The target was a DUF5615 domain-containing protein.

Target sequence: MRYEQRGDLHLGPLWLDAHLPPALAPWLRETFGIEAYSAAYLGLRDAEDAAIFAQAREAGAVIVSKDADFLERVVRLGPPPRLIYLTCGNTSKAALKILFERQFEQIAILLESGEAVVEVSG

Starting binder sequence: MTIEEQVERAFSLSVKASFKTFRALYQAFLAQGREPKEIVRELREAFRKQAEKYGDERVRLFFAQ

A model of the two together, with the target as the first chain:
Amino acid sequence: MRYEQRGDLHLGPLWLDAHLPPALAPWLRETFGIEAYSAAYLGLRDAEDAAIFAQAREAGAVIVSKDADFLERVVRLGPPPRLIYLTCGNTSKAALKILFERQFEQIAILLESGEAVVEVSG
Amino acid sequence: MTIEEQVERAFSLSVKASFKTFRALYQAFLAQGREPKEIVRELREAFRKQAEKYGDERVRLFFAQ
């Protein structure tokens, strides 16, 4: 199902953390019609978490990560950026495709309604 | 009052828990000198317990599968 904005806030581009499969980004773009980028594409694969956070803030991005450091930063500093926080054990491309196929519409609605963090567990 | 007790109180006051509530509690415990990542971990666990107990849709958002 292609994504349509339903809340008051625009869903910004998704920025996939370096630990997530880079190929998930083009899949998200093709499957949901959204902007999505890997850390490698953004030139951020080796960047410090603080720099990534600051750049995501400037871009209005949504960080996708399993890293508790990004959660702590959003809690401490506030959005933007917003965060899709993954607590599932398996973050392989296949597992994440299944997770996003099931959950993405709900995740997007929640972010667009003003939630700063959506935690997704498998 | 512990993190768990304050989260339980927030849910019992008929105001749905939100990220704003989460941040407010985080900042209160940070001011008490608690370790930041520990505060976040404990808050997440307490919110998860309340989500299971009350079925609150907003808290379910933090733990969607």
């Amino acid at each position: 199902m292609r994504y349509e904005q339903r809340g008051d806030l625009h869903l910004g581009p998704l920025w996939l953390d370096a630990h997530l499969p880079p190929a998930l980004a083009p899949w998200l773009r093709e499957t949901f019609g959204i902007e999505a980028y890997s850390a490698a594409y953004l030139g951020l694969r080796d960047a410090e978490d603080a720099a990534i956070f600051a750049q995501a803030r400037e871009a209005g991005a949504v960080i996708v990560s399993k890293d508790a450091d990004f959660l702590e930063r959003v809690v401490r500093l506030g959005p933007p950026p917003r965060l899709i926080y993954l607590t599932c054990g398996n973050t392989s491309k296949a597992a994440l495709k299944i997770l996003f196929e099931r959950q993405f519409e709900q995740i997007a609605i929640l972010l667009e309604s003003g939630e700063a963090v959506v935690e997704v567990s498998g | 009052m512990t993190i768990e007790e304050q989260v339980e109180r927030a849910f019992s006051l008929s105001v749905k828990a939100s990220f704003k509530t989460f941040r407010a509690l985080y900042q209160a415990f940070l001011a008490q000198g608690r370790e930041p990542k520990e505060i976040v971990r404990e808050l997440r666990e307490a919110f998860r317990k309340q989500a299971e107990k009350y079925g609150d849709e907003r808290v379910r958002l933090f733990f969607a599968q």

All structures and outcomes described here came from computational prediction, and none from an assay.

## Mutant 1: R58A+F63A

In the starting binder, which served as the first reference, loop residue R58 had no stable target contact, and strand residue F63 lay against target E119. R58A+F63A was predicted to weaken binding and was not kept. The mutant could not be placed reliably on the target, so contacts offered no explanation.

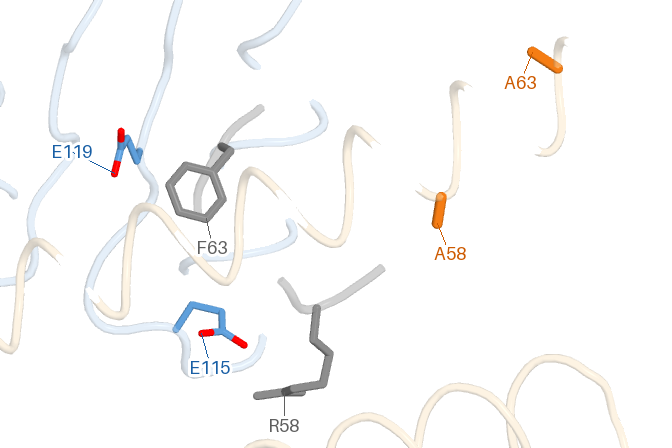
F63A and R58A overlaid on the earlier pose, with old side chains in gray, new ones in orange, and target E115 and E119 in blue. In every panel, a dashed line is a polar contact in that particular model; the text follows the consensus of the predictions, so the two can differ.

## Mutant 2: Q27F+L61F

Binder Q27, in helix 2, grazed target R76, while loop residue L61 rested on target L110. The computed outcome of Q27F+L61F was positive for binding, and this mutant became the reference. F27 packed against target R76, and F61 against target V117, which binder F62 no longer contacted. The larger rings probably buried more surface, although their contributions could not be separated.

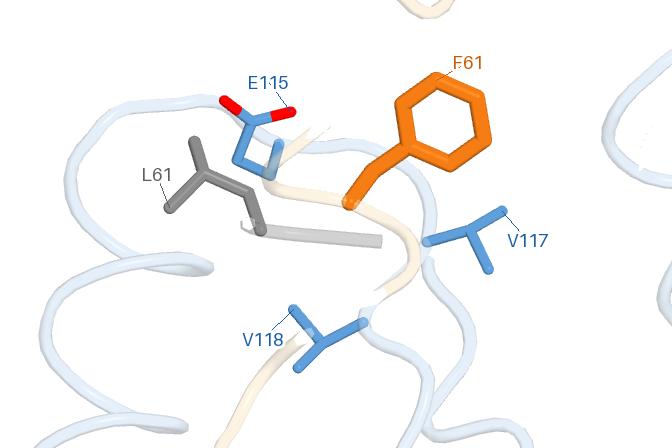
L61F near target E115, V117 and V118, with the old binder overlaid on the new pose.

## Mutant 3: F19R+R44S+F62K

Binder F19, in helix 2, covered target V74, V75, P79, A116 and V117. R44, in helix 3, touched target Y85 and formed a salt bridge with target E119, which strand residue F62 also contacted. After F19R+R44S+F62K, the binder was expected to bind more loosely, and the reference stood. No reliable pose emerged. Placing a charge on a nonpolar patch and removing a salt bridge were both plausible costs.

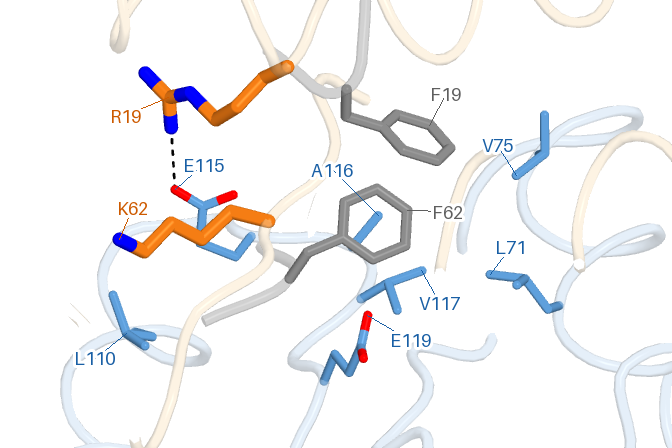
F19R and F62K with target L71, V75, L110, E115, A116, V117 and E119.

## Mutant 4: R23M+V40E

Binder R23, in helix 2, lay against target V75 and hydrogen-bonded to the backbone of target V75 and R76. V40, in helix 3, contacted target L71 and E72. Predicted binding deteriorated sharply after R23M+V40E, and the mutant was discarded. Its placement was uncertain, but the methionine side chain could not have donated those hydrogen bonds, and glutamate may have been repelled by target E72.

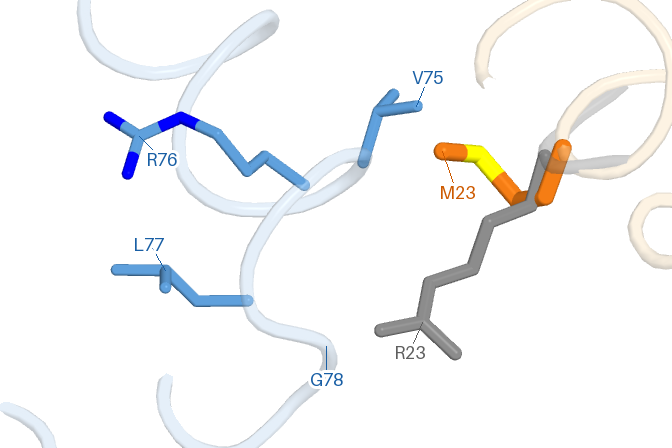
R23M overlaid on the earlier pose, beside target V75, R76, L77 and G78.

## Mutant 5: Y26V+F62M+A64F

Binder Y26, in helix 2, packed against target E72, V75 and R76 and hydrogen-bonded to E72. In the strand, F62 touched target E119, and A64 paired with its backbone. Introducing Y26V+F62M+A64F was predicted to lower binding greatly, so the reference remained. With three replacements and no dependable pose, this mutant alone could not locate the cause.

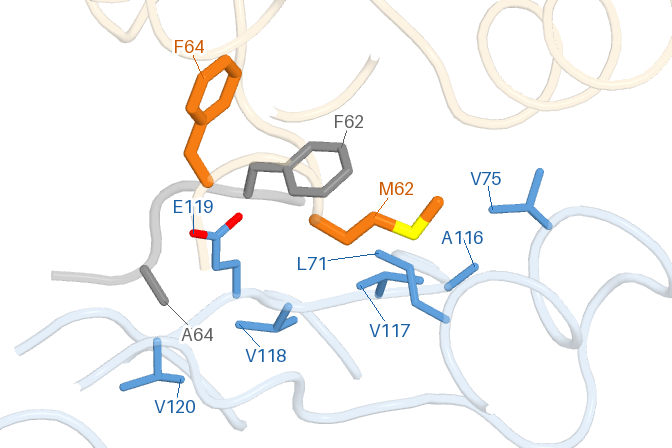
F62M and A64F overlaid on the earlier pose, with target L71, V75 and A116 through V120.

## Mutant 6: F19M+F22L+R23H

Binder F19, F22 and R23 converged from helix 2 on target V75, with F19 also covering the surrounding nonpolar patch. F19M+F22L+R23H weakened modelled binding and was not kept. M19 retained target V74, V75 and A116 but lost P79 and V117, and L22 only brushed V75. H23 preserved the hydrogen bonds to the target backbone without the packing, and binder R44 left target Y85. Thinner coverage around V75 probably contributed to the decline.

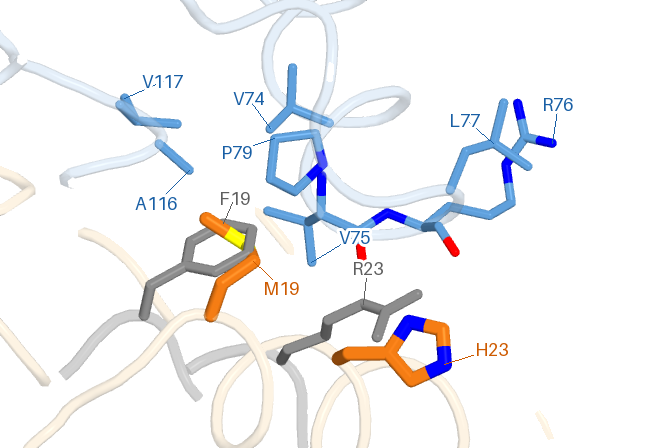
F19M and R23H with target V74, V75, R76, L77, P79, A116 and V117.

## Mutant 7: E52R+F62M+F63I

Binder E52, in helix 3, had no stable target contact. In the strand, F62 rested on target E119, which F63 scarcely reached. For E52R+F62M+F63I, the computed outcome was positive, making it the new reference.

R52 remained free of the target, and M62 kept the E119 contact. I63 settled among target Q103, Q106, I107, L110 and V118, and its backbone paired with those of target E119 and S121. Binder F19 and R48 gained hydrogen bonds to target E115 and S121, respectively, while binder Y26 lost target E72. The branched, strand-favoring isoleucine plausibly suited this pocket, although it was not tested alone.

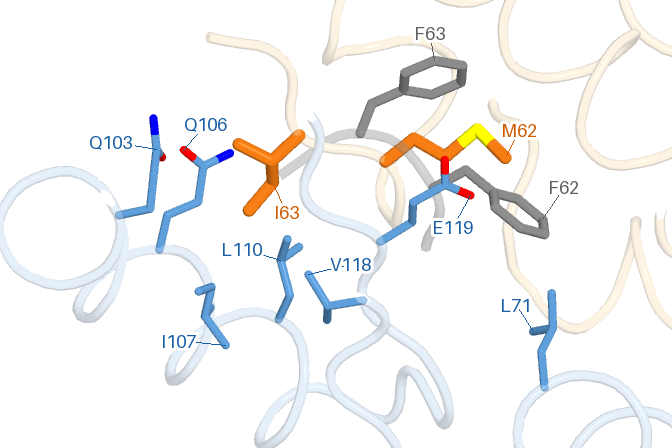
F63I and F62M with target L71, Q103, Q106, I107, L110, V118 and E119.

## Mutant 8: R60I+F61Y

In the binder loop before the strand, R60 hydrogen-bonded to target S113, while F61 touched target E115 and paired with the backbone of target E119. After R60I+F61Y, the binder was expected to bind far more loosely, and the reference stood. I60 made no lasting contact, and Y61 lay against target L110 and E115. The pose shifted, and binder F19 and R48 lost their recently gained hydrogen bonds. Either the missing polar anchor or the added hydroxyl may have displaced the loop.

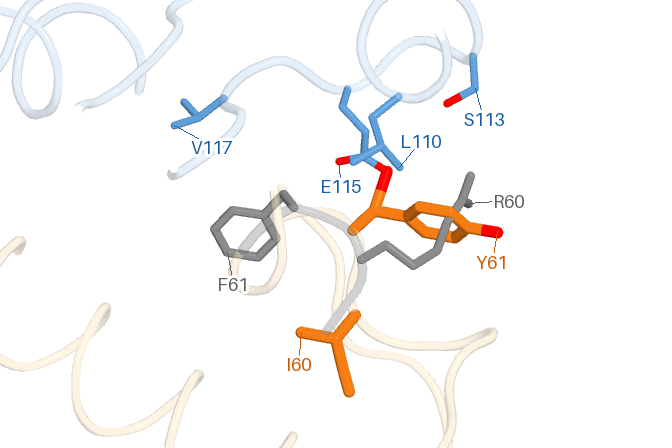
F61Y and R60I with target L110, S113, E115 and V117.

## Mutant 9: R60K+I63M

Binder R60 bonded to target S113, and I63 occupied the pocket around target I107 and V118. Predicted binding deteriorated after R60K+I63M, which was not kept. K60 merely grazed target L110 and E115, as M63 did target Q106 and E119, and backbone pairing disappeared at binder positions 61 and 63. Preserving charge and hydrophobicity was apparently insufficient, suggesting that side-chain geometry mattered at one or both sites.

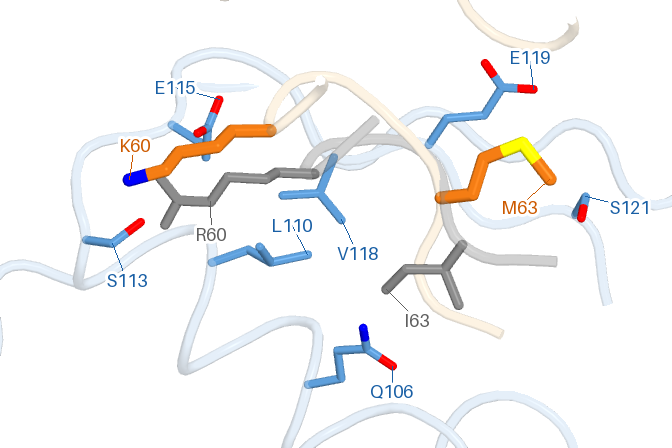
I63M and R60K with target Q106, L110, S113, E115, V118, E119 and S121.

## Mutant 10: Y26V

In the reference, binder Y26 lay across target V75 and R76. Introducing Y26V alone was predicted to lower binding greatly, and it was rejected. No reliable pose remained, probably because valine was too short to replace the ring. Since this reference lacked the hydrogen bond to target E72, lost packing was the likelier cause. The same replacement could also have accounted for mutant 5.

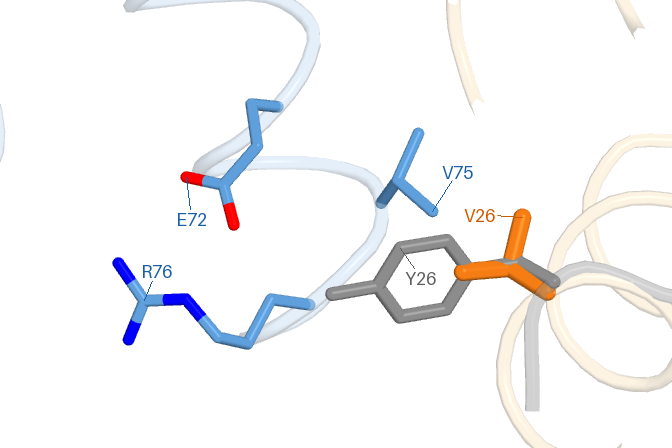
Y26V overlaid on the earlier pose, beside target E72, V75 and R76.

## Mutant 11: S18R+F22M+R23L

Binder loop residue S18 lightly touched target E115, while F22 and R23 pressed on target V75, with R23 also bonding to the target backbone. S18R+F22M+R23L strongly weakened predicted binding, leaving the reference unchanged. The mutant could not be positioned with confidence. As in mutant 4, position 23 had lost its side-chain hydrogen-bond donors, a possible shared cause that neither mutant isolated.

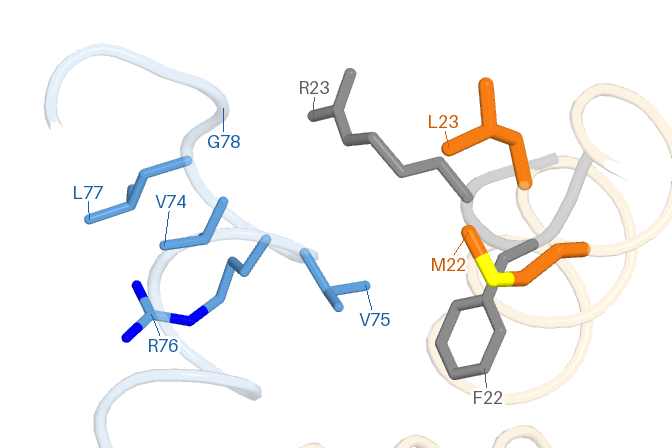
R23L and F22M overlaid on the earlier pose, with target V74 through G78.

## Mutant 12: V40I

Binder V40 faced target L71 and E72 from helix 3. The computed outcome of V40I was positive for binding, and it was carried forward. I40 kept both contacts and also reached target V75, although binder Y26 and R44 lost packing against target R76 and E119, respectively. The extra carbon probably filled a small nonpolar gap.

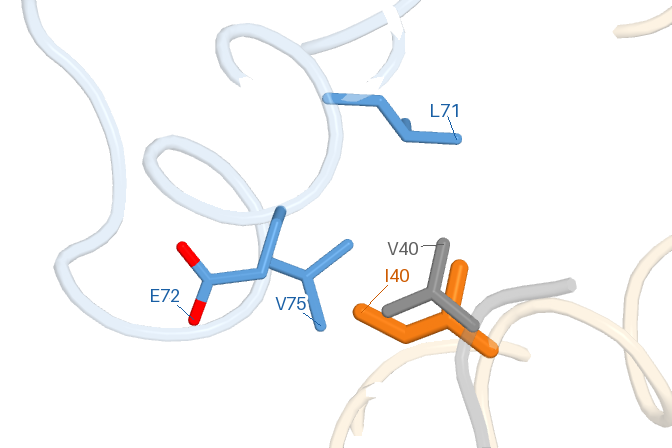
V40I with target L71, E72 and V75.

## Mutant 13: F22Y+A64S

Binder F22 packed against target V75, and strand residue A64 skimmed target S121 and G122. After F22Y+A64S, much looser binding was expected, and the reference stood. Y22 still met V75, while S64 made only glancing contacts with target Q103, S121 and G122. The contacts did not explain so large a decline, though partly burying a new hydroxyl may have been costly.

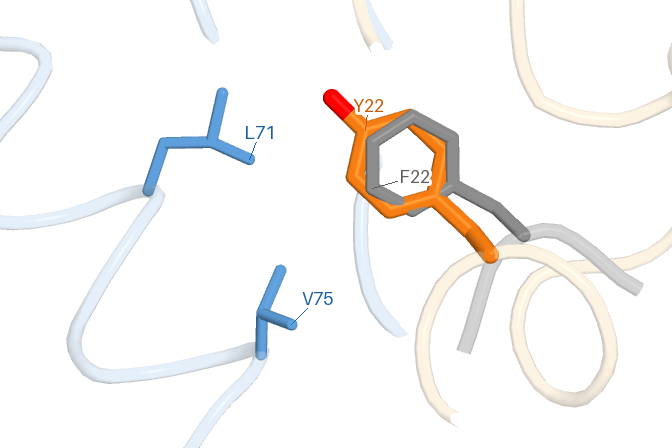
F22Y with target L71 and V75.

## Mutant 14: A64F

Binder A64 lay at the edge of the interface, just touching target S121 and G122. Modelled binding remained comparable after A64F, which was not adopted. F64 only brushed S121. Binder R60 gained a salt bridge with target E115, while binder I63 lost a hydrogen bond to S121. The ring apparently found little to pack against.

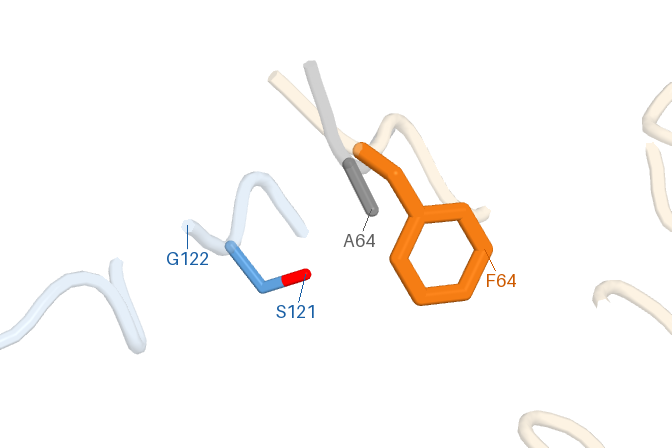
A64F with target S121 and G122.

## Mutant 15: A10V+S14G+L30E

Binder A10 in helix 1, S14 in the following loop and L30 in helix 2 all lacked stable target contacts. Introducing A10V+S14G+L30E was predicted to raise binding greatly, and this mutant became the reference. None of the new residues engaged the target either. Elsewhere, binder Y26 regained target R76, and binder K37 and R60 formed salt bridges with target D69 and E115, respectively. An indirect effect on the binder's fold was plausible, but its source remained unresolved.

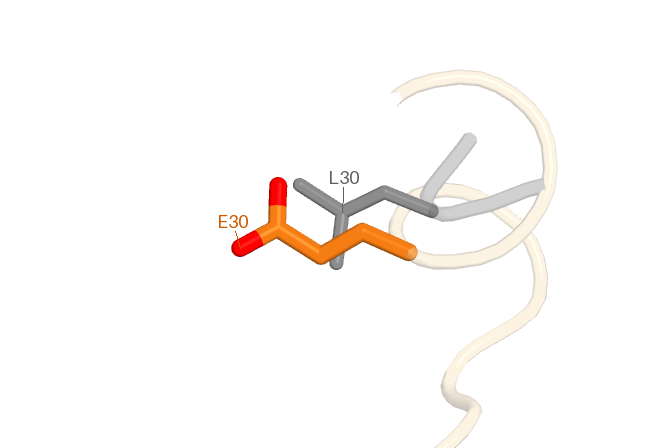
L30E, with no target residue close enough to be drawn.

## Mutant 16: E35D+P36I

Binder loop residue E35 had no lasting target contact, and P36, at the start of helix 3, grazed target E72 and R76. The computed outcome of E35D+P36I was essentially flat, so the reference was retained. D35 stayed clear of the target, I36 only skimmed R76, and binder R44 lost packing against target L71. Both replaced positions appeared peripheral.

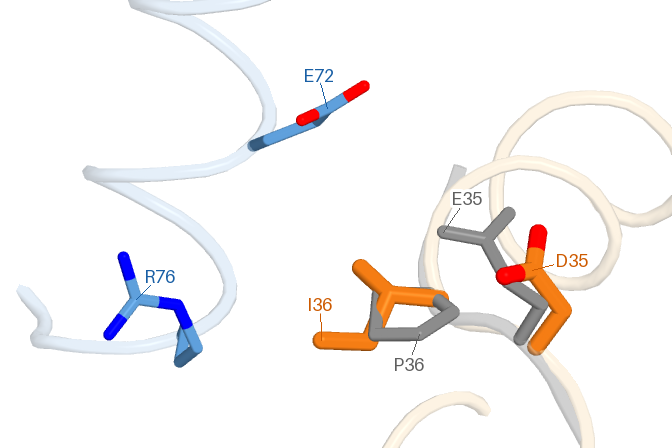
P36I and E35D with target E72 and R76.

## The final design and what the predictions favored

The best design was mutant 15, which carried A10V+S14G+Q27F+L30E+V40I+E52R+L61F+F62M+F63I. It was predicted to bind far better than the starting binder, through a confidently modelled interface.

Final binder sequence: MTIEEQVERVFSLGVKASFKTFRALYFAFEAQGREPKEIIRELREAFRKQARKYGDERVRFMIAQ

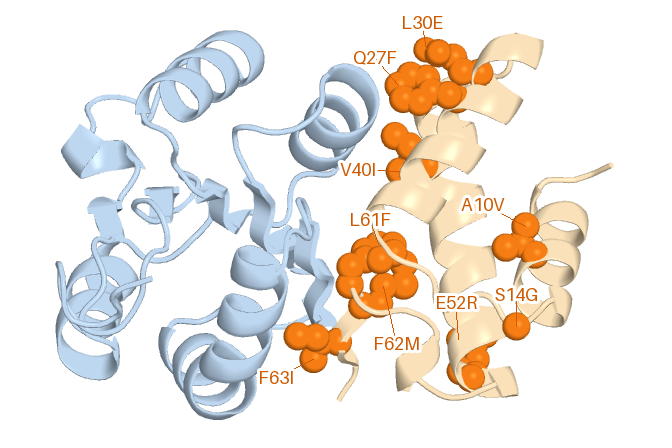
The final complex, with the target in pale blue, the binder in pale orange and side chains that differ from the start as orange spheres.

The predictions favored close packing around target V75, with aromatic rings at binder positions 19, 22 and 26, another at 27 against target R76, and isoleucine at 40. Single replacements supported Y26 and I40 most directly. They also favored a binder strand paired with the backbone of target E119 and S121, with F61 and M62 leading into I63 in the pocket around target I107, L110 and V118. Basic binder residues bordered these regions: R23 bonded to the backbone of target V75, K37 paired with target D69, R44 and R48 with target E119, and R60 with target S113 and E115.

The predictions argued against shortening binder Y26 to valine. Less certainly, because the replacements came in combination, they disfavored charge at binder positions 19 or 40, loss of arginine at 23, 44 or 60, departures from phenylalanine at 19, 22 or 61, and alanine or flexible methionine at 63.